# Antibody Fv variants against a ribonuclease P protein

The target is the protein component of ribonuclease P from Chloroflexota, or possibly one domain of it.

Target sequence, whose residues carry no prefix: MEKKFRLRKSKDFLQFRSGRKTYSDQLLRILFRFNCTSFSRVGFSVGKNVGNAVTRNRIKRRLREIVVLSDLLSSFQGDLIIIAKPNSGKSSFDDIRNSLISLVKRI

Starting Fv, with heavy (H:) and light (L:) chains each numbered sequentially: VH: QVQLQQPGAELVKPGASVRLSCKASGYTFTKQAMYWVRQRPGQGLQSIGGILPKIDETNFNERFKTKATLTVDKSSSIAYLQLNSLTSEDSAVYYCTRMKLTEYGNVLGYWGQGTLVTVSA VL: DIQMTQTTSSLSASLGDRVTISCRASQDIDGNLNWYQQKPDGTVKLLIYYASNLESGVSSRFSGSGSGTDYSLTIKNLEQEDIATYFCQQDYSDPMTFGGGTKLEIK

Predicted structure:
Amino acid sequence: MEKKFRLRKSKDFLQFRSGRKTYSDQLLRILFRFNCTSFSRVGFSVGKNVGNAVTRNRIKRRLREIVVLSDLLSSFQGDLIIIAKPNSGKSSFDDIRNSLISLVKRI
Amino acid sequence: QVQLQQPGAELVKPGASVRLSCKASGYTFTKQAMYWVRQRPGQGLQSIGGILPKIDETNFNERFKTKATLTVDKSSSIAYLQLNSLTSEDSAVYYCTRMKLTEYGNVLGYWGQGTLVTVSA
Amino acid sequence: DIQMTQTTSSLSASLGDRVTISCRASQDIDGNLNWYQQKPDGTVKLLIYYASNLESGVSSRFSGSGSGTDYSLTIKNLEQEDIATYFCQQDYSDPMTFGGGTKLEIK
């Protein structure tokens, strides 16, 4: 995934303090902010509450794979932060995929 | 056929507010962002901001955050730009423009004819 | 904000000429550069998107090129209908911004 489609965690998360929409389910939370650019961007937040470093890296990799394989950036206009909830660390790839697709459809 | 209909002109007094309309037709109004751009006499184009009607979410050029408010009426497919505390510096043509999705992303592909706002004492 | 500069504010040319209008961004915009035509009556239309892609219904006499910070619009075989002001615009970063415009006149 090209760098221009990525949000960096620390700097970019500050822009989501207001004027954003939030959607969540049992596995994920998404933060959405409408942007004025020609393309959408995505960031990933997988905290220590999801699991150990191996688990967190696996979940982050799965989320990136879902974004690419589902062409998810073409389904909304804006910046998206995907936050993994603890249950995602124990969930299958397909459950995480269905969760993310379902949440993005709400935008 | 996509159409963005704007009134041709508005005459307003300093200190007043005005609400400019952009009636959209020929597409599903909630599926596309609507943007507003202004052009003062002899000047270039300035982005004011945009709105995503489905979730009522806005993005403003920070220079216009206190001057402008963007809203939509989804049932009528109308986007609104409200301008507050008007001064002569706000005299301009105001365009609504709709995003068009391309293989490279969203671009301002459809334009209204513009509304000339004249702020006169 | 990304500043877009069109150093030539006015350009005079003859029918049949080839003209080139320049646009410079204050930073690399990765080809996220669009060109618009504004006719004397105020009508605005998209000509070129993503630096070099011709919008549907736009004459092939128009072409765009450039990368990084430097972009140009070329109009060949000038016709009377080409009397207009031409604006570049970046949509790489919020807020989207426009160049000051280049007014084309036929002498």
């Amino acid at each position: 995934m090209e760098k221009k489609f990525r949000l960096r965690k620390s700097k970019d998360f500050l822009q989501f303090r207001s004027g954003r929409k939030t959607y969540s389910d049992q596995l994920l939370r998404i933060l959405f902010r409408f942007n004025c650019t020609s393309f959408s961007r995505v960031g990933f937040s997988v905290g220590k509450n999801v699991g150990n470093a191996v688990t967190r890296n696996r979940i982050k990799r799965r989320l990136r794979e879902i974004v690419v394989l589902s062409d998810l950036l073409s389904s909304f206009q804006g910046d998206l932060i995907i936050i993994a909830k603890p249950n995602s660390g124990k969930s299958s790839f397909d459950d995480i995929r269905n969760s993310l697709i379902s949440l993005v459809k709400r935008i | 056929q996509v159409q963005l209909q704007q009134p041709g002109a508005e005459l307003v007094k300093p200190g007043a507010s005005v609400r400019l309309s952009c009636k959209a037709s020929g597409y599903t109004f909630t599926k596309q962002a609507m943007y507003w751009v202004r052009q003062r006499p002899g000047q270039g184009l300035q982005s004011i901001g945009g709105i995503l009607p489905k979730i009522d979410e806005t993005n403003f050029n920070e220079r216009f955050k206190t001057k402008a408010t963007l809203t939509v009426d989804k049932s009528s497919s109308i986007a609104y730009l409200q301008l507050n505390s008007l001064t002569s510096e706000d005299s301009a043509v105001y365009y609504c423009t709709r995003m068009k999705l391309t293989e490279y992303g969203n671009v301002l592909g459809y334009w209204g004819q513009g509304t000339l706002v004249t702020v006169s004492a | 904000d990304i500043q877009m500069t069109q150093t030539t504010s006015s350009l005079s040319a003859s029918l049949g000429d080839r003209v080139t209008i320049s646009c410079r961004a204050s930073q690399d915009i990765d080809g996220n550069l669009n060109w618009y035509q504004q006719k004397p009556d105020g009508t605005v239309k998209l000509l070129i998107y993503y630096a070099s892609n011709l919008e549907s219904g736009v004459s092939s006499r128009f072409s765009g090129s450039g990368s990084g910070t430097d972009y140009s619009l070329t109009i060949k075989n000038l016709e009377q209908e080409d009397i207009a002001t031409y604006f570049c615009q970046q949509d790489y970063s919020d807020p989207m911004t426009f160049g000051g415009g280049t007014k084309l006149e036929i002498k």

The structures and binding changes described here are computational predictions, not experimental observations.

1. With H:G50F and L:Y50E, predicted binding of the target deteriorates relative to the starting design. H:G50, in CDR-H2, originally lies at the edge of F34, and L:Y50, in CDR-L2, only grazes K4. An aromatic ring beside F34 and an acid beside K4 both look complementary, yet the variant cannot be placed reliably on the target, so neither pairing can be confirmed. One possibility is that the space around the glycine cannot hold a ring. The starting design is retained.

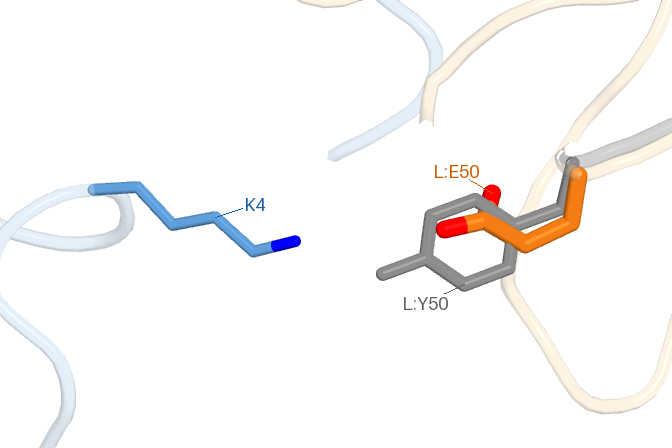
L:Y50E near K4, with the variant superimposed on the earlier complex, the old side chain in gray, the new one in orange and target residues in blue. In every panel, a dashed line is a polar contact in that particular model; only those that persist from model to model count as bonds in the text.

2. Introducing H:G50Y and H:L52E decreases the predicted affinity. H:L52 normally rests against F32 and F34, a nonpolar contact well suited to leucine. The model finds no dependable arrangement for this variant, but a carboxylate would be costly to strip of water against those rings. A second aromatic residue at H:50 also accompanies a loss, which is consistent with crowding there. Either substitution could be responsible, and neither is kept.

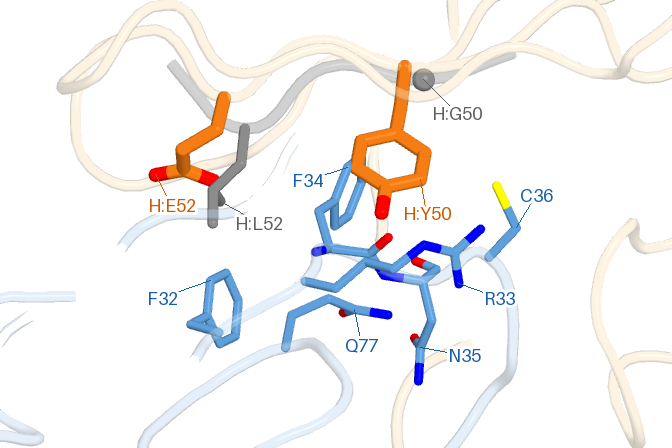
H:L52E and H:G50Y, overlaid on the earlier complex, near F32, R33, F34 and Q77.

3. After H:N106W and L:D94H, binding is predicted to improve. H:N106, in CDR-H3, makes a backbone-to-backbone hydrogen bond with S38 and lies against Q77. Tryptophan preserves both and adds close contact with S38, while H:M99 now also meets Q77. In CDR-L3, L:D94 had contacted N35 and C36 and hydrogen-bonded to the backbone of C36 and T37; histidine gives up those bonds and only brushes the latter two residues. The broad indole surface plausibly outweighs that loss, although the substitutions are not tested separately. This variant becomes the best design so far.

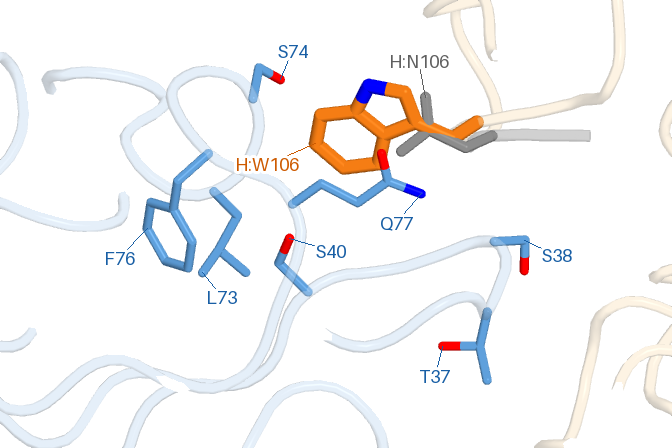
H:N106W beside S38, S74, F76 and Q77.

4. Against the target, H:L52I, H:L101I and H:Y104F are predicted to make a much worse binder. In the best design so far, H:L52 meets F32 and F34, H:L101 meets S74, and H:Y104 has marginal contact with S38. The substitutions look conservative, but the variant's position on the target becomes uncertain. Isoleucine branches closer to the backbone than leucine and may fit these loops differently, while phenylalanine lacks the tyrosine hydroxyl. The loss cannot be assigned among them, and all three are dropped.

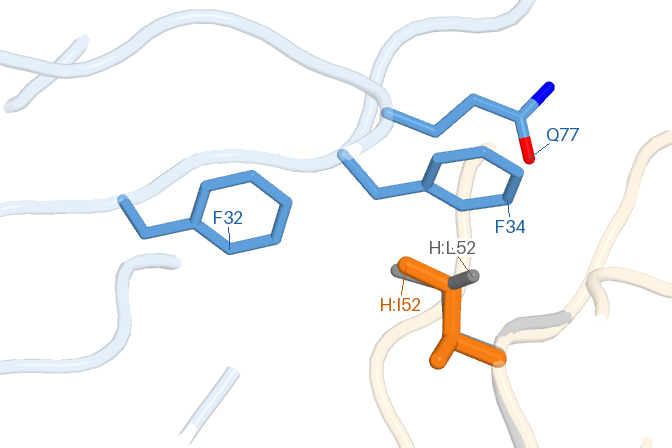
H:L52I near F32, F34 and Q77.

5. The variant carrying H:L52E and H:T58L has a computed affinity far below that of the best design so far. Glutamate again replaces the leucine that covers F32 and F34, and a larger, nonpolar residue replaces a threonine at the fringe of F34. No trustworthy complex emerges to show the new contacts. Both variants with H:L52E lose ground, which supports the inference that the phenylalanines need a nonpolar partner, though H:T58L may contribute. The pair is discarded.

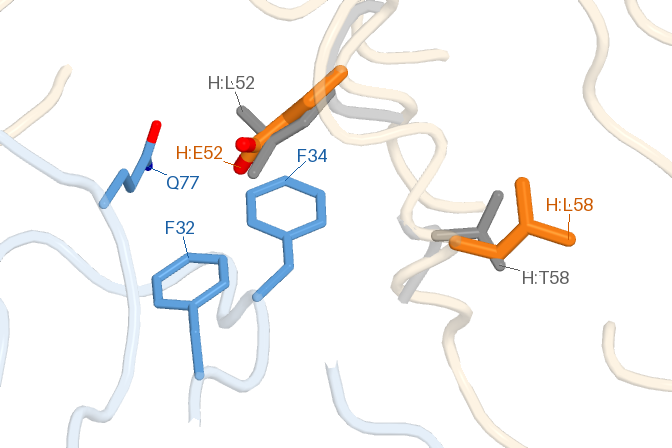
H:L52E and H:T58L, superimposed on the earlier complex, near F32, F34 and Q77.

6. With H:L52Y, H:M99E and H:W106E, predicted binding deteriorates sharply. The original residues all supply close contact: H:L52 with F32 and F34, H:M99 with Q77, and H:W106 with S38 and Q77. The variant's binding mode is unresolved. Although the target is rich in lysine and arginine, the residues contacted here are uncharged, so the glutamates probably sacrifice surface contact without gaining a charged partner. Tyrosine may also be too bulky for H:52. None is carried forward.

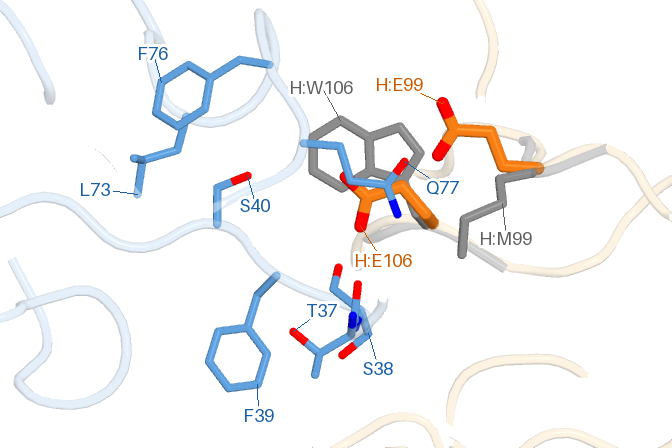
H:W106E and H:M99E, overlaid on the earlier complex, near S38, F39, F76 and Q77.

7. Introducing H:T58M and H:L101W greatly decreases the predicted affinity. Both enlarge a side chain, one in light contact with F34 and the other against S74, and the model cannot settle on a placement for the variant. The advantage seen alongside tryptophan at H:106 does not recur here. A rigid indole may be hard to accommodate beside S74, or losing the threonine may disturb CDR-H2. The best design so far is unchanged.

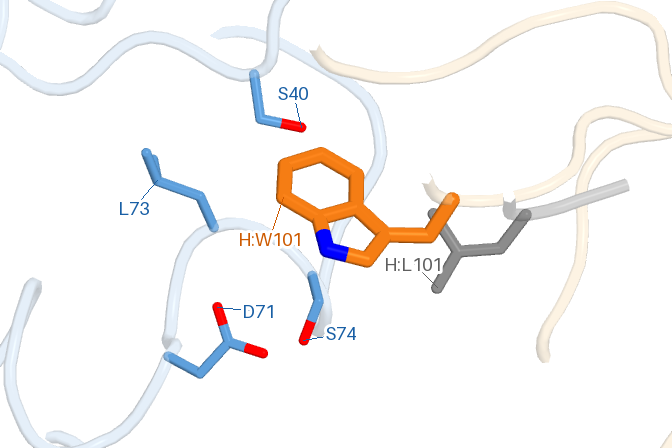
H:L101W near S40, D71, L73 and S74.

8. After H:L101V and H:G105N, binding is predicted to weaken. Valine maintains the contact with S74, and asparagine lies against S38, which the glycine scarcely reached. The contacts therefore do not explain the decline. Glycine can adopt backbone angles that are less favorable for other residues, so replacing it might strain CDR-H3, but the effect of the shorter valine cannot be separated from this. Both are set aside.

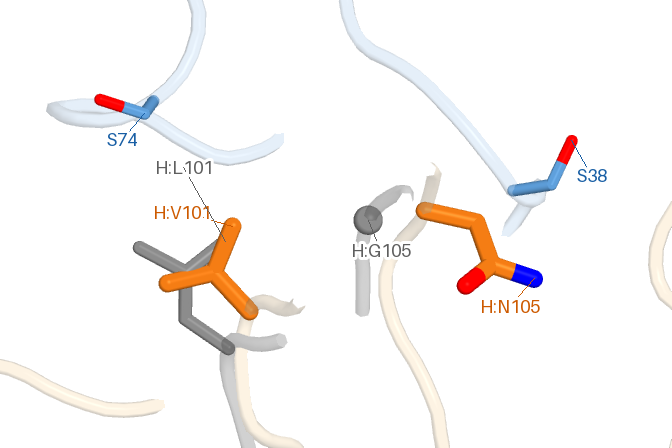
H:L101V and H:G105N with S74 and S38.

9. H:T58F and L:N32S together make a much worse binder in the prediction. L:N32, in CDR-L1, hydrogen-bonds to S38, and the shorter serine may be unable to span that distance. Phenylalanine at H:58 brings a ring to a position that only skirts F34. The modelled complex is too uncertain to test either idea, although this is another large loss involving H:T58. Neither substitution is retained.

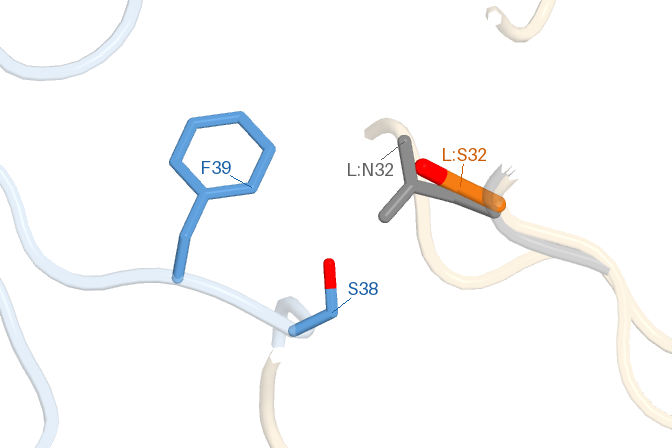
L:N32S, superimposed on the earlier complex, near S38 and F39.

10. The variant with H:K54L, H:T58V and H:W106I falls far below the best design so far in computed affinity, and it has no reliable placement. H:K54 normally hydrogen-bonds to the backbone of K105 and I107 at the target's C-terminal end, which a leucine side chain cannot do. Isoleucine at H:106 offers less surface to S38 and Q77 than tryptophan does. Valine at H:58, near F34, keeps roughly the shape of threonine but lacks its hydroxyl, as does every replacement tried there. That hydroxyl may matter, though other substitutions always confound the comparison. All three are rejected.

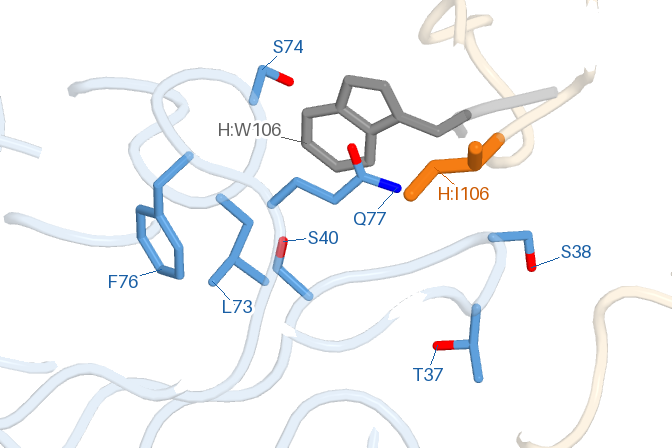
H:W106I, overlaid on the earlier complex, near S38, S74, F76 and Q77.

11. With H:L52I and H:G105A, predicted binding deteriorates. Isoleucine still meets F32 and F34, and alanine contacts F39 where glycine only grazed S38. The light chain's contacts shift as well: L:Y50 gains contact with F39 and L:D91 gains a hydrogen bond to S38, but L:Y92 loses F39 and L:D30 loses its salt bridge with K4. These small substitutions thus appear to rearrange the wider interface, at a net cost. Both have precedents among the losing variants, in H:L52I itself and in the removal of H:G105, and neither is kept.

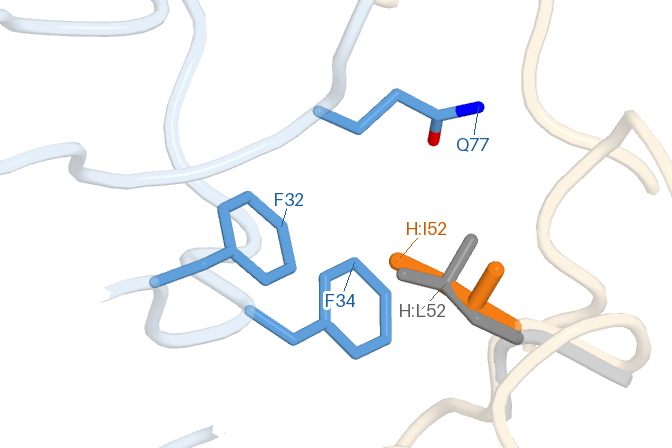
H:L52I beside F32, F34 and Q77.

12. Introducing H:E57S and H:L101K greatly increases the predicted affinity. H:E57, in CDR-H2, lies against K21 in the best design so far, without a salt bridge, whereas serine hydrogen-bonds to the backbone of F34. Lysine at H:101 retains the contact with S74, and H:M99 shifts from Q77 to F34. The gain may come from exchanging an unpaired charge for a direct hydrogen bond. Lysine's flexible, unbranched chain may also suit H:101 better than the isoleucine, tryptophan and valine tried earlier. Their separate shares are unknown, and both enter the new best design so far.

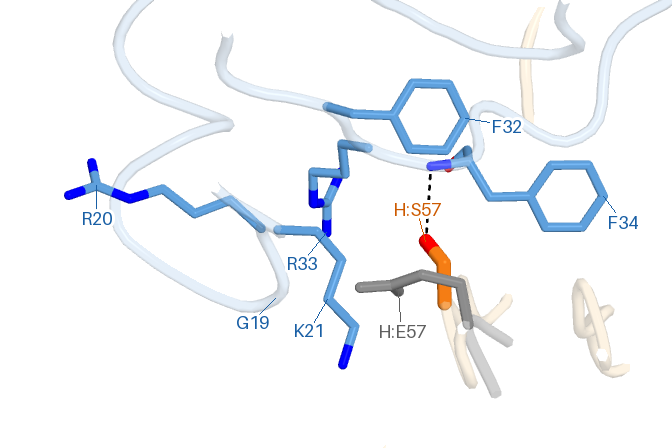
H:E57S near K21, F32, R33 and F34.

13. After H:V107T and L:G31N, predicted binding is essentially unchanged. Neither position, in CDR-H3 and CDR-L1 respectively, has persistent contact with the target before or after substitution. The added polar groups apparently find no partner on it, and the substitutions are not carried forward from this variant.

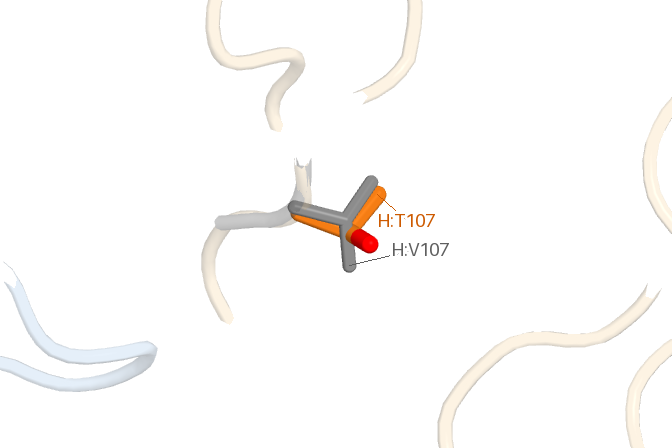
H:V107T, with no target residue close enough to show.

14. Against the target, H:Q32Y and L:I29V are predicted to make a comparable binder. These residues belong to CDR-H1 and CDR-L1, but neither the old nor the new side chains engage the target consistently. Even a new aromatic ring seems to offer little when it has no target surface to cover. The best design so far stands.

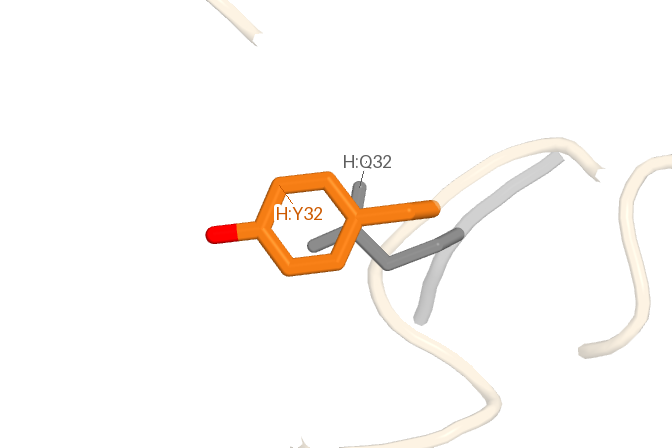
H:Q32Y, with no target residue near enough to appear.

15. The variant with H:S57L, L:G31N and L:H94S has a higher computed affinity than the best design so far. Leucine gives up the serine's hydrogen bond to F34 but spreads across R20, K21, F32, R33 and F34. H:I55 gains contact with K21, while H:M99 loses F34. L:S94 only skims N35, C36 and T37, where histidine had rested against C36. L:N31 again makes no lasting contact. Leucine is the likeliest source of the gain, since it can cover both aromatic rings and the nonpolar stems of basic side chains, but it is not tested alone. All three are kept.

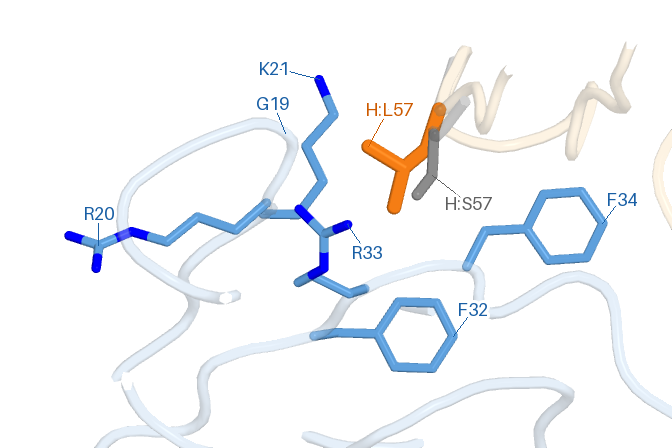
H:S57L against R20, K21, F32, R33 and F34.

This last variant is the best overall. It differs from the start by H:E57L, H:L101K, H:N106W, L:G31N and L:D94S, is predicted to bind far better, and has a confidently modelled interface.

Final sequence: VH: QVQLQQPGAELVKPGASVRLSCKASGYTFTKQAMYWVRQRPGQGLQSIGGILPKIDLTNFNERFKTKATLTVDKSSSIAYLQLNSLTSEDSAVYYCTRMKKTEYGWVLGYWGQGTLVTVSA VL: DIQMTQTTSSLSASLGDRVTISCRASQDIDNNLNWYQQKPDGTVKLLIYYASNLESGVSSRFSGSGSGTDYSLTIKNLEQEDIATYFCQQDYSSPMTFGGGTKLEIK

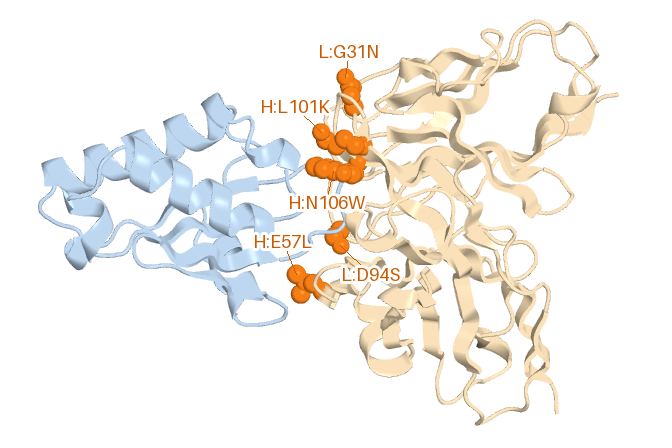
The whole final complex, with the target in pale blue, the binder in pale orange and side chains that differ from the start as orange spheres.

The predictions favor a binder that covers F32 and F34 with aliphatic side chains: leucine at H:52 and H:57 and isoleucine at H:55. Around these, H:A33 meets F34, H:Y35 meets C36, and H:N59 and H:K54 provide hydrogen-bond donors for the target backbone at F34 and at K105 and I107, respectively.

At the second patch, they favor a large aromatic residue at H:106, where tryptophan in the final design reaches F39, S74, F76 and Q77. S38 calls for hydrogen-bond partners, supplied by the H:106 backbone, L:N32 and L:D91. An aromatic L:Y92 against F39 and an acidic L:D30 opposite K4 complete the interface. Lysine is the preferred residue tried at H:101, while the hydrogen bonds of L:D94 appear dispensable.

The predictions disfavor acids facing the uncharged patches, aromatic residues at H:50, and replacement of H:L52, H:T58, H:G105 or H:W106. Because every variant combines substitutions, these preferences are inferences from recurring patterns and not measures of single residues.